Q: A tryptophan sits on a strand of the target, a DUF2493 domain-containing protein from Chloracidobacterium sp., at a site it shares with several valines and a helix bearing charged residues. The binder is a nanobody, and both chains are numbered sequentially, with no antibody scheme.

Target: MKMMISGSRTIDSYELLDTAVTESGWEPTEILSGGASGVDTLAEQYAEQHGLPVTVFRPNWALHKRGAGHRRNEEMVIACDVLVALWDGNSRGTAQAVEFARRQGKDVYVKVARP

Starting nanobody: EVQLVESGGGLVQAGGSLRLSCVASGIPELSNITAWYRQPPGNERDWVATIISDFILYADSVKGRFTVSRDNAKNTLYLQMNSLEPEDTATYYCWDILLEIWGQGTLVTVSS

A model of the two together, with the target as the first chain:
Amino acid sequence: MKMMISGSRTIDSYELLDTAVTESGWEPTEILSGGASGVDTLAEQYAEQHGLPVTVFRPNWALHKRGAGHRRNEEMVIACDVLVALWDGNSRGTAQAVEFARRQGKDVYVKVARP
Amino acid sequence: EVQLVESGGGLVQAGGSLRLSCVASGIPELSNITAWYRQPPGNERDWVATIISDFILYADSVKGRFTVSRDNAKNTLYLQMNSLEPEDTATYYCWDILLEIWGQGTLVTVSS
Repeated sequence: MKMMISGSRTIDSYELLDTAVTESGWEPTEILSGGASGVDTLAEQYAEQHGLPVTVFRPNWALHKRGAGHRRNEEMVIACDVLVALWDGNSRGTAQAVEFARRQGKDVYVKVARP
Repeated sequence: EVQLVESGGGLVQAGGSLRLSCVASGIPELSNITAWYRQPPGNERDWVATIISDFILYADSVKGRFTVSRDNAKNTLYLQMNSLEPEDTATYYCWDILLEIWGQGTLVTVSS
């Protein structure tokens, strides 16, 4: 089971991420990370602590310019089985990733964290 | 010009119910990512709920009492508020996250 973990850049709590994965009820066998700071870094840490492989999806700024982050997130959604999102209630990037995942028929768990 | 207009506010006794509406004008429709906020008298604006397409998130203080729904044909977002308490007294705003526009607000007063 490939789990995409994504979230707002303002979230830096590993414990929140760990809780969100537990609450989802899914047991990942691989972690997909966007390679950015914040939740993406915590997702890679989660994979390391649980002995899971991680696949990092980096934006192609040369090809997509301003849309590279959005395109990278869409590639991750297509590749994943489930999405766990840590969301501050305001981040547009995370909200758009959740919306795309729902349109692709993926199961989504959202953990809301107010800073 | 794009505007969000809230309505349905008023005075209600504790334990009562109200339904708020938010209608978009000046554009063909609300975005798929919209939210309700409230501002109690003398306090800061506080998050109530967000809808992302068909996925809905609620603040802990309103879970089980408030329900968000959407009518795409009417370009309208709703907030159904049940089991109202005096601390729910506030001006309620809708917020379109993708368009970054706020409504003007509608006042809800819950009396003891």

How do they meet?

A: All structures here, and all gains, losses and ties, are computed estimates rather than measurements. The binder's CDR2 loop spans the target's strands and helix, CDR1 meets the helix, and CDR3 reaches the target's Trp87, Arg92 and Gln96. This design is the current lead, against which a candidate is judged.

Q: What comes of changing the binder's aspartate 54 to isoleucine and isoleucine 97 to valine?

A: The pair is predicted to weaken binding. Isoleucine cannot keep Asp54's salt bridge to the target's Arg102, and valine shortens a side chain resting on the target's Trp87. The candidate has no reliable placement, and either change could be responsible.

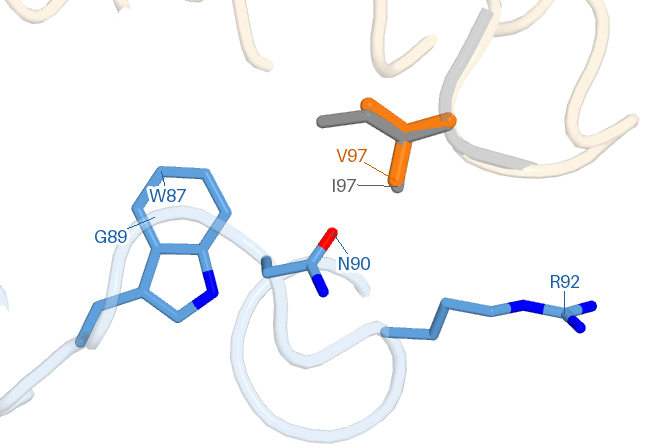
Isoleucine 97 to valine, overlaid on the earlier pose, with the old side chain gray, the new one orange and target residues, including Trp87 and Arg92, blue. Only one of the repeated predictions is pictured each time, with dashes for its possible hydrogen bonds; only those that persist from model to model count as bonds in the text.

Q: And asparagine 32 to tyrosine with leucine 98 to tryptophan?

A: The calculation disfavors them. In the current lead, Asn32 hydrogen-bonds to the target's Glu99, and Leu98 lies against the target's Gln96. Large rings may fit poorly along this helix, but their positions are uncertain and their effects cannot be separated.

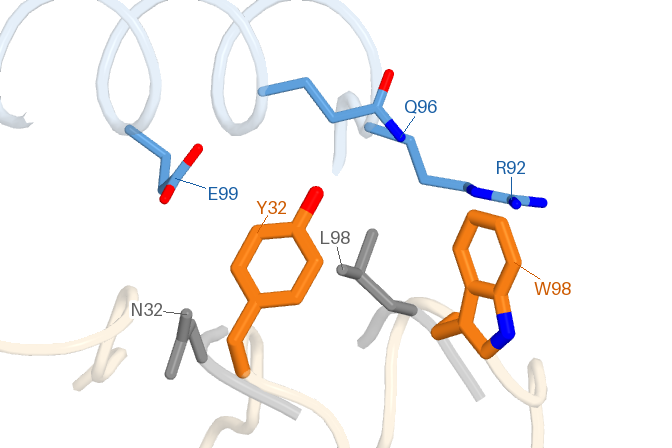
Asparagine 32 to tyrosine and leucine 98 to tryptophan, near target Arg92, Gln96 and Glu99.

Q: What about isoleucine 52 to valine alone?

A: It is expected to reduce affinity. Ile52 nestles against Ala95, Val98 and Glu99 on the target's helix. Valine is one carbon smaller and plausibly fills that space less well, though no dependable structure confirms this.

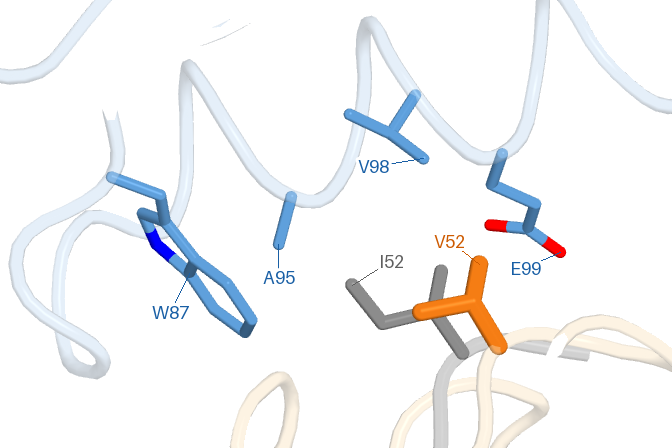
Isoleucine 52 to valine, with target Trp87, Ala95, Val98 and Glu99.

Q: How does phenylalanine 55 to aspartate fare?

A: Binding is predicted to diminish. Phe55 leans on the target's Arg102 and Val110. Aspartate could in principle pair with the arginine, but it probably sacrifices nonpolar contact and puts a charge beside the valine. Where it would settle is unclear.

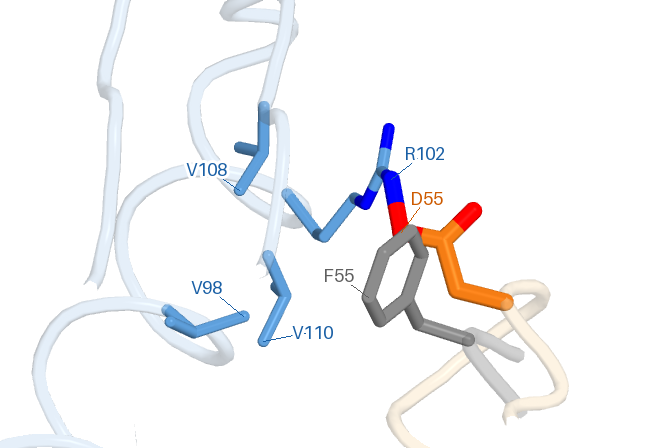
Phenylalanine 55 to aspartate, among target Val98, Arg102, Val108 and Val110.

Q: Suppose a candidate changes isoleucine 33 to aspartate and aspartate 54 to tyrosine?

A: That candidate is disfavored by the calculation. It puts a charge where Ile33 touches the target's Ala95 and Gln96, and removes the charge that pairs with the target's Arg102. Either could be costly, and the resulting arrangement is unresolved.

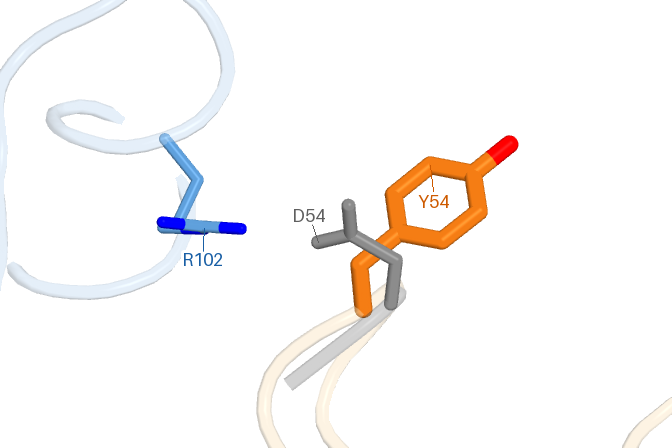
Aspartate 54 to tyrosine, overlaid on the earlier pose beside target Arg102.

Q: What of asparagine 32 to methionine with leucine 57 to glycine?

A: Together they are predicted to weaken binding. Methionine lacks the amide Asn32 offers the target's Glu99, and glycine removes the side chain covering the target's Trp87 and Val110. With no trustworthy pose, both remain possible explanations.

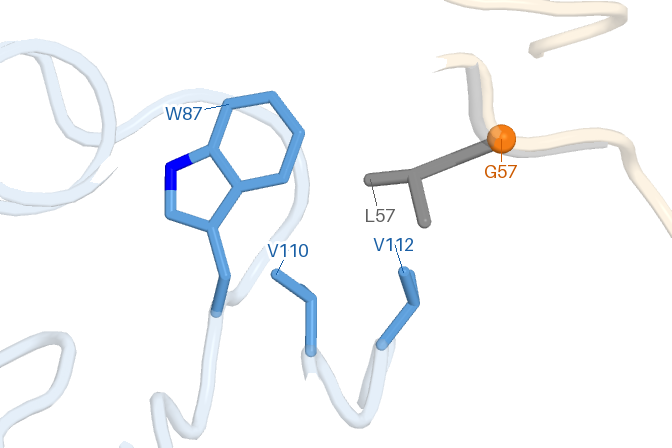
Leucine 57 to glycine, overlaid on the earlier pose by target Trp87, Val110 and Val112.

Q: And isoleucine 33 to methionine?

A: This change is predicted to boost binding, and the candidate becomes the current lead. Met33 keeps the contacts with the target's Ala95 and Gln96 and also reaches its Glu99. A longer, flexible, nonpolar chain seems to follow the helix better. Elsewhere, the binder's framework Tyr37 gains a hydrogen bond to the target's Asn90.

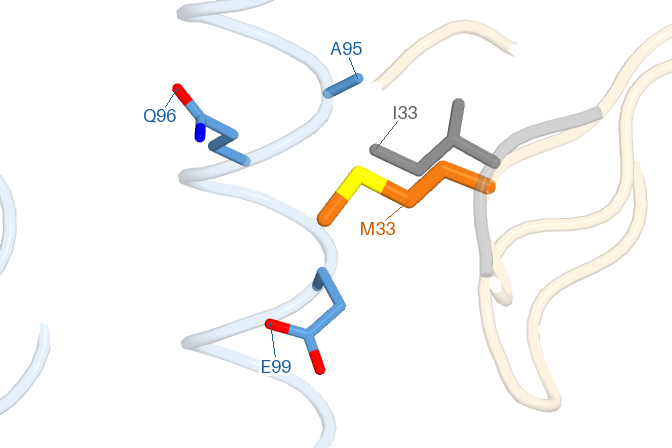
Isoleucine 33 to methionine, against target Ala95, Gln96 and Glu99.

Q: With Met33 in place, what does glutamate 100 to aspartate do?

A: It is expected to reduce affinity. Glu100 in CDR3 lies against the target's Arg92 and forms a salt bridge with it. Aspartate keeps the charge with less reach, which may matter in this particular design, but its contacts cannot be assigned reliably.

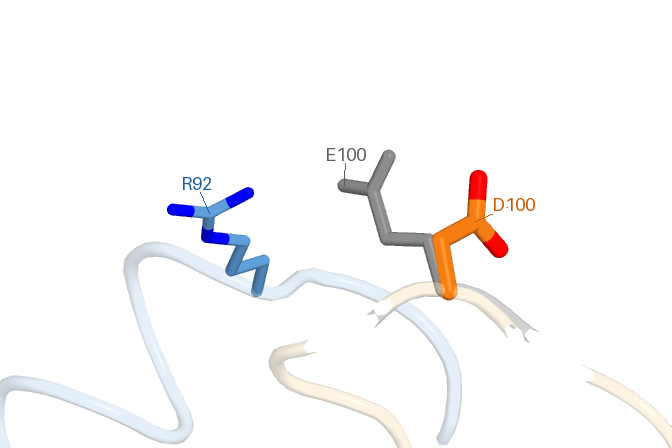
Glutamate 100 to aspartate, overlaid on the earlier pose beside target Arg92.

Q: How about aspartate 54 to leucine with leucine 57 to tyrosine?

A: The calculation strongly disfavors this combination. It gives up the salt bridge to the target's Arg102 and puts a larger, hydroxyl-bearing ring where Leu57 meets the target's Trp87 and Val110. The geometry is uncertain, and neither change can be singled out.

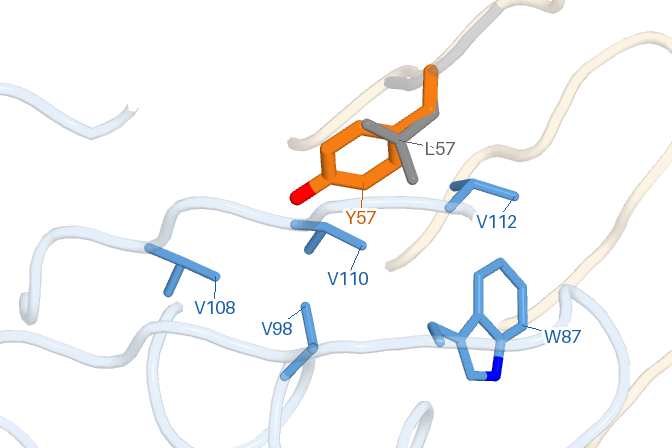
Leucine 57 to tyrosine, overlaid on the earlier pose near target Trp87, Val110 and neighboring valines.

Q: What happens with phenylalanine 55 to leucine?

A: It is predicted to strengthen binding, so Leu55 joins Met33 in the current lead. The contacts do not explain why. Phe55 lies against the target's Val98, Arg102, Val108 and Val110, whereas leucine only grazes them, and the binder's Asn32 loses its hydrogen bond to the target's Glu99. Unlike aspartate, leucine does keep the position nonpolar.

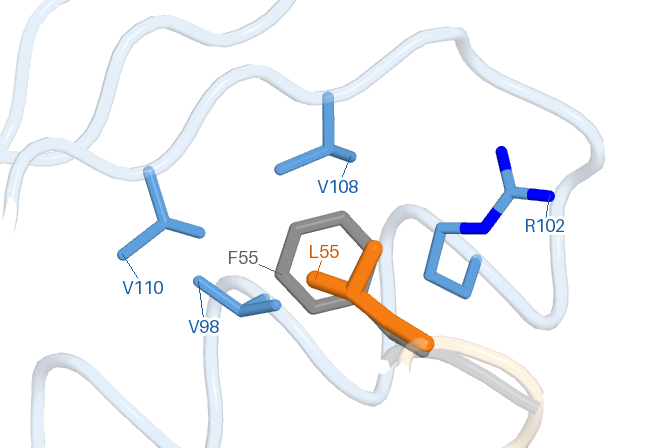
Phenylalanine 55 to leucine, among target Val98, Arg102, Val108 and Val110.

Q: And methionine 33 to asparagine?

A: That is expected to reduce affinity sharply. Asn33 hydrogen-bonds to the target's Glu99 but surrenders methionine's close fit along Ala95, Gln96 and Glu99. The binder's Ser53 and Leu55 gain contact with the target's Glu99 and Val108, respectively, while its Leu98 stops leaning on the target's Arg92. Covering the helix appears to be worth more here than the hydrogen bond.

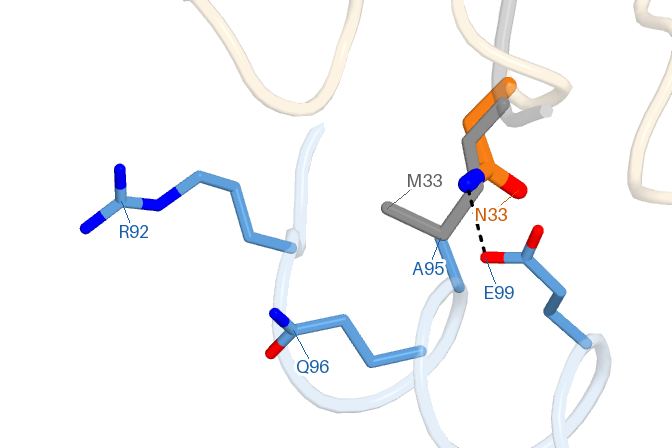
Methionine 33 to asparagine, with target Arg92, Ala95, Gln96 and Glu99.

Q: What does isoleucine 97 to aspartate bring?

A: It is predicted to diminish binding. The residue trades contact with the target's Trp87 for a salt bridge to its Arg92, while the binder's Leu98 loses its backbone hydrogen bond to Arg92 and its packing against Arg92 and Gln96. Gains elsewhere, including a salt bridge from the binder's Asp46 to the target's Arg114, apparently fail to compensate.

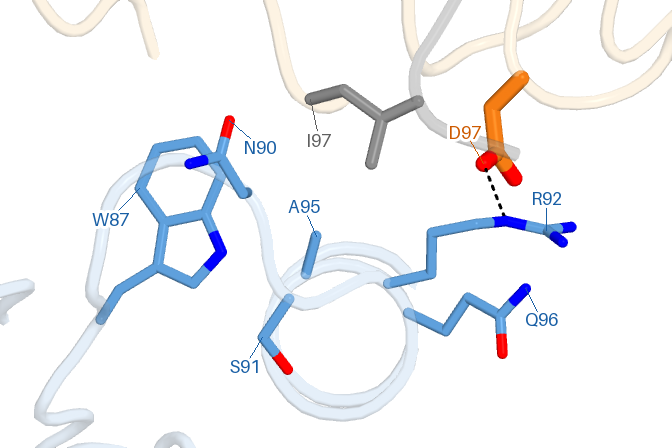
Isoleucine 97 to aspartate, near target Trp87, Asn90, Arg92 and Gln96.

Q: And leucine 98 to phenylalanine?

A: Predicted binding is about unchanged, and the current lead keeps leucine. Both residues rest against the target's Arg92 and Gln96 and make a backbone hydrogen bond to Arg92, so the ring seems to add little. The binder's Asn32 regains its hydrogen bond and close contact with the target's Glu99, without evident net benefit.

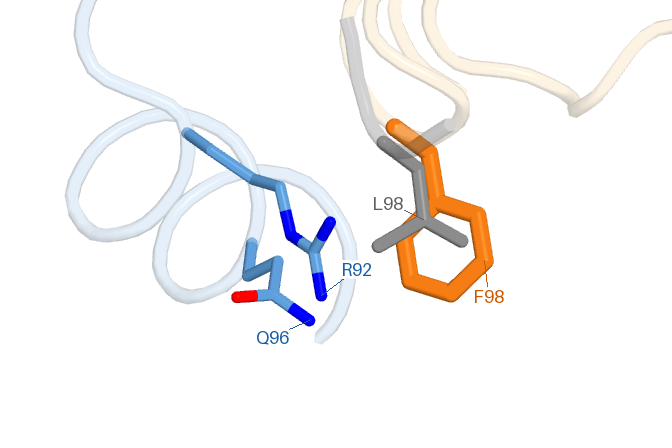
Leucine 98 to phenylalanine, beside target Arg92 and Gln96.

Q: What about serine 53 to valine together with glutamate 100 to aspartate?

A: The pair is expected to enhance affinity, and both enter the current lead. Ser53 only skims the target's Glu99, Arg102 and Arg103, while Val53 settles against Glu99 and Arg102, plausibly using the carbon stretches of those charged side chains. Glu100 by now hardly reaches the target's Arg92, but Asp100 lies against it and forms a salt bridge.

Elsewhere in the binder, Asp46 pairs with the target's Arg114, Trp95 meets its Asn90, and Ile97 gains a backbone hydrogen bond to its Arg92, although Leu98 loses packing there. Aspartate 100 alone is disfavored in an earlier design, so context seems to matter, and valine 53 is never assessed alone. The credit belongs to the pair.

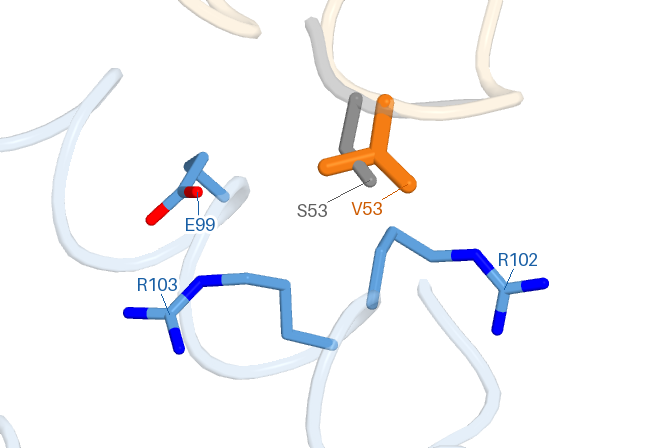
Serine 53 to valine, with target Glu99, Arg102 and Arg103.

Q: From there, how does leucine 98 to valine fare?

A: It is predicted to weaken binding greatly. The backbone hydrogen bond to the target's Arg92 survives, so the local contacts do not explain the drop, though the binder's Asp46 loses its salt bridge to the target's Arg114. Valine branches closer to the backbone than leucine or phenylalanine and might strain the loop.

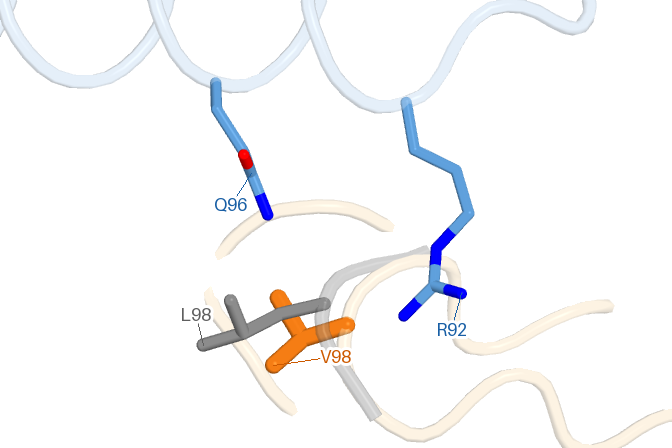
Leucine 98 to valine, beside target Arg92 and Gln96.

Q: And threonine 50 to valine with leucine 57 to phenylalanine?

A: This candidate is heavily disfavored by the calculation. Val50 touches the target's Trp87 as threonine does, but Phe57 loses leucine's contact with that tryptophan and keeps only the target's Val110. The binder's Leu55 gains contact with the target's Arg102 and Val108. Poorer coverage of Trp87 is a possible cause, as is the loss of threonine's hydroxyl.

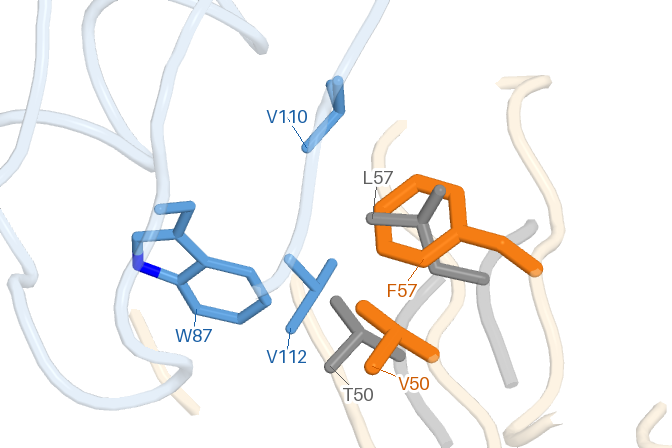
Threonine 50 to valine and leucine 57 to phenylalanine, by target Trp87, Val110 and Val112.

Q: What about isoleucine 97 to asparagine?

A: Binding is predicted to diminish markedly. In the current lead, Ile97 lies against the target's Arg92 and makes a backbone hydrogen bond to it, whereas Asn97 merely brushes the target's Gln96. The binder's Met33 also loses contact with the target's Gln96 and Glu99, as Trp95 does with Asn90. A nonpolar residue here may help seat the surrounding loops.

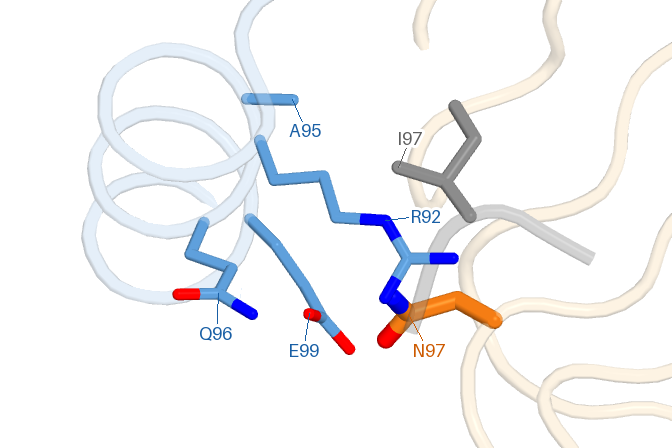
Isoleucine 97 to asparagine, near target Arg92, Ala95, Gln96 and Glu99.

Q: Which design comes out best overall?

A: It is the one carrying isoleucine 33 to methionine, serine 53 to valine, phenylalanine 55 to leucine and glutamate 100 to aspartate. It is strongly favored over the start by the calculation, and its interface is predicted with confidence.

Final nanobody: EVQLVESGGGLVQAGGSLRLSCVASGIPELSNMTAWYRQPPGNERDWVATIIVDLILYADSVKGRFTVSRDNAKNTLYLQMNSLEPEDTATYYCWDILLDIWGQGTLVTVSS

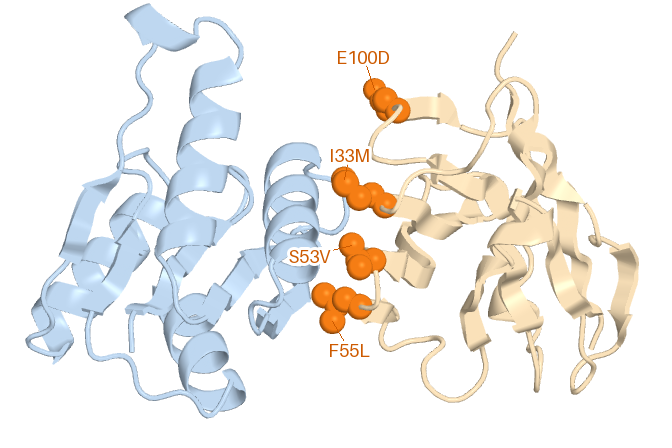
The final complex, with the target pale blue, the binder pale orange and the side chains that differ from the start as orange spheres.

Q: So what does this target want from a binder?

A: The predictions favor a closely fitted, largely nonpolar center. The binder's Met33, Ile52 and Val53 cover the target's helix from Ala95 to Arg102, while its Trp47, Thr50 and Leu57 gather around the target's Trp87. Around that center, the favored design sets acids against arginines, with the binder's Asp46, Asp54 and Asp100 meeting the target's Arg114, Arg102 and Arg92, respectively. Arg92 also makes backbone hydrogen bonds with binder positions 97 and 98, where the calculation prefers isoleucine at 97 and leucine or phenylalanine at 98. At 55 it prefers leucine, despite little contact.

The predictions argue against asparagine at 33, aspartate at 55, either of those at 97, and valine at 52 or 98. Every candidate replacing Asn32, Asp54 or Leu57 is also disfavored, but each carries a second change, so the case for keeping those residues is less direct.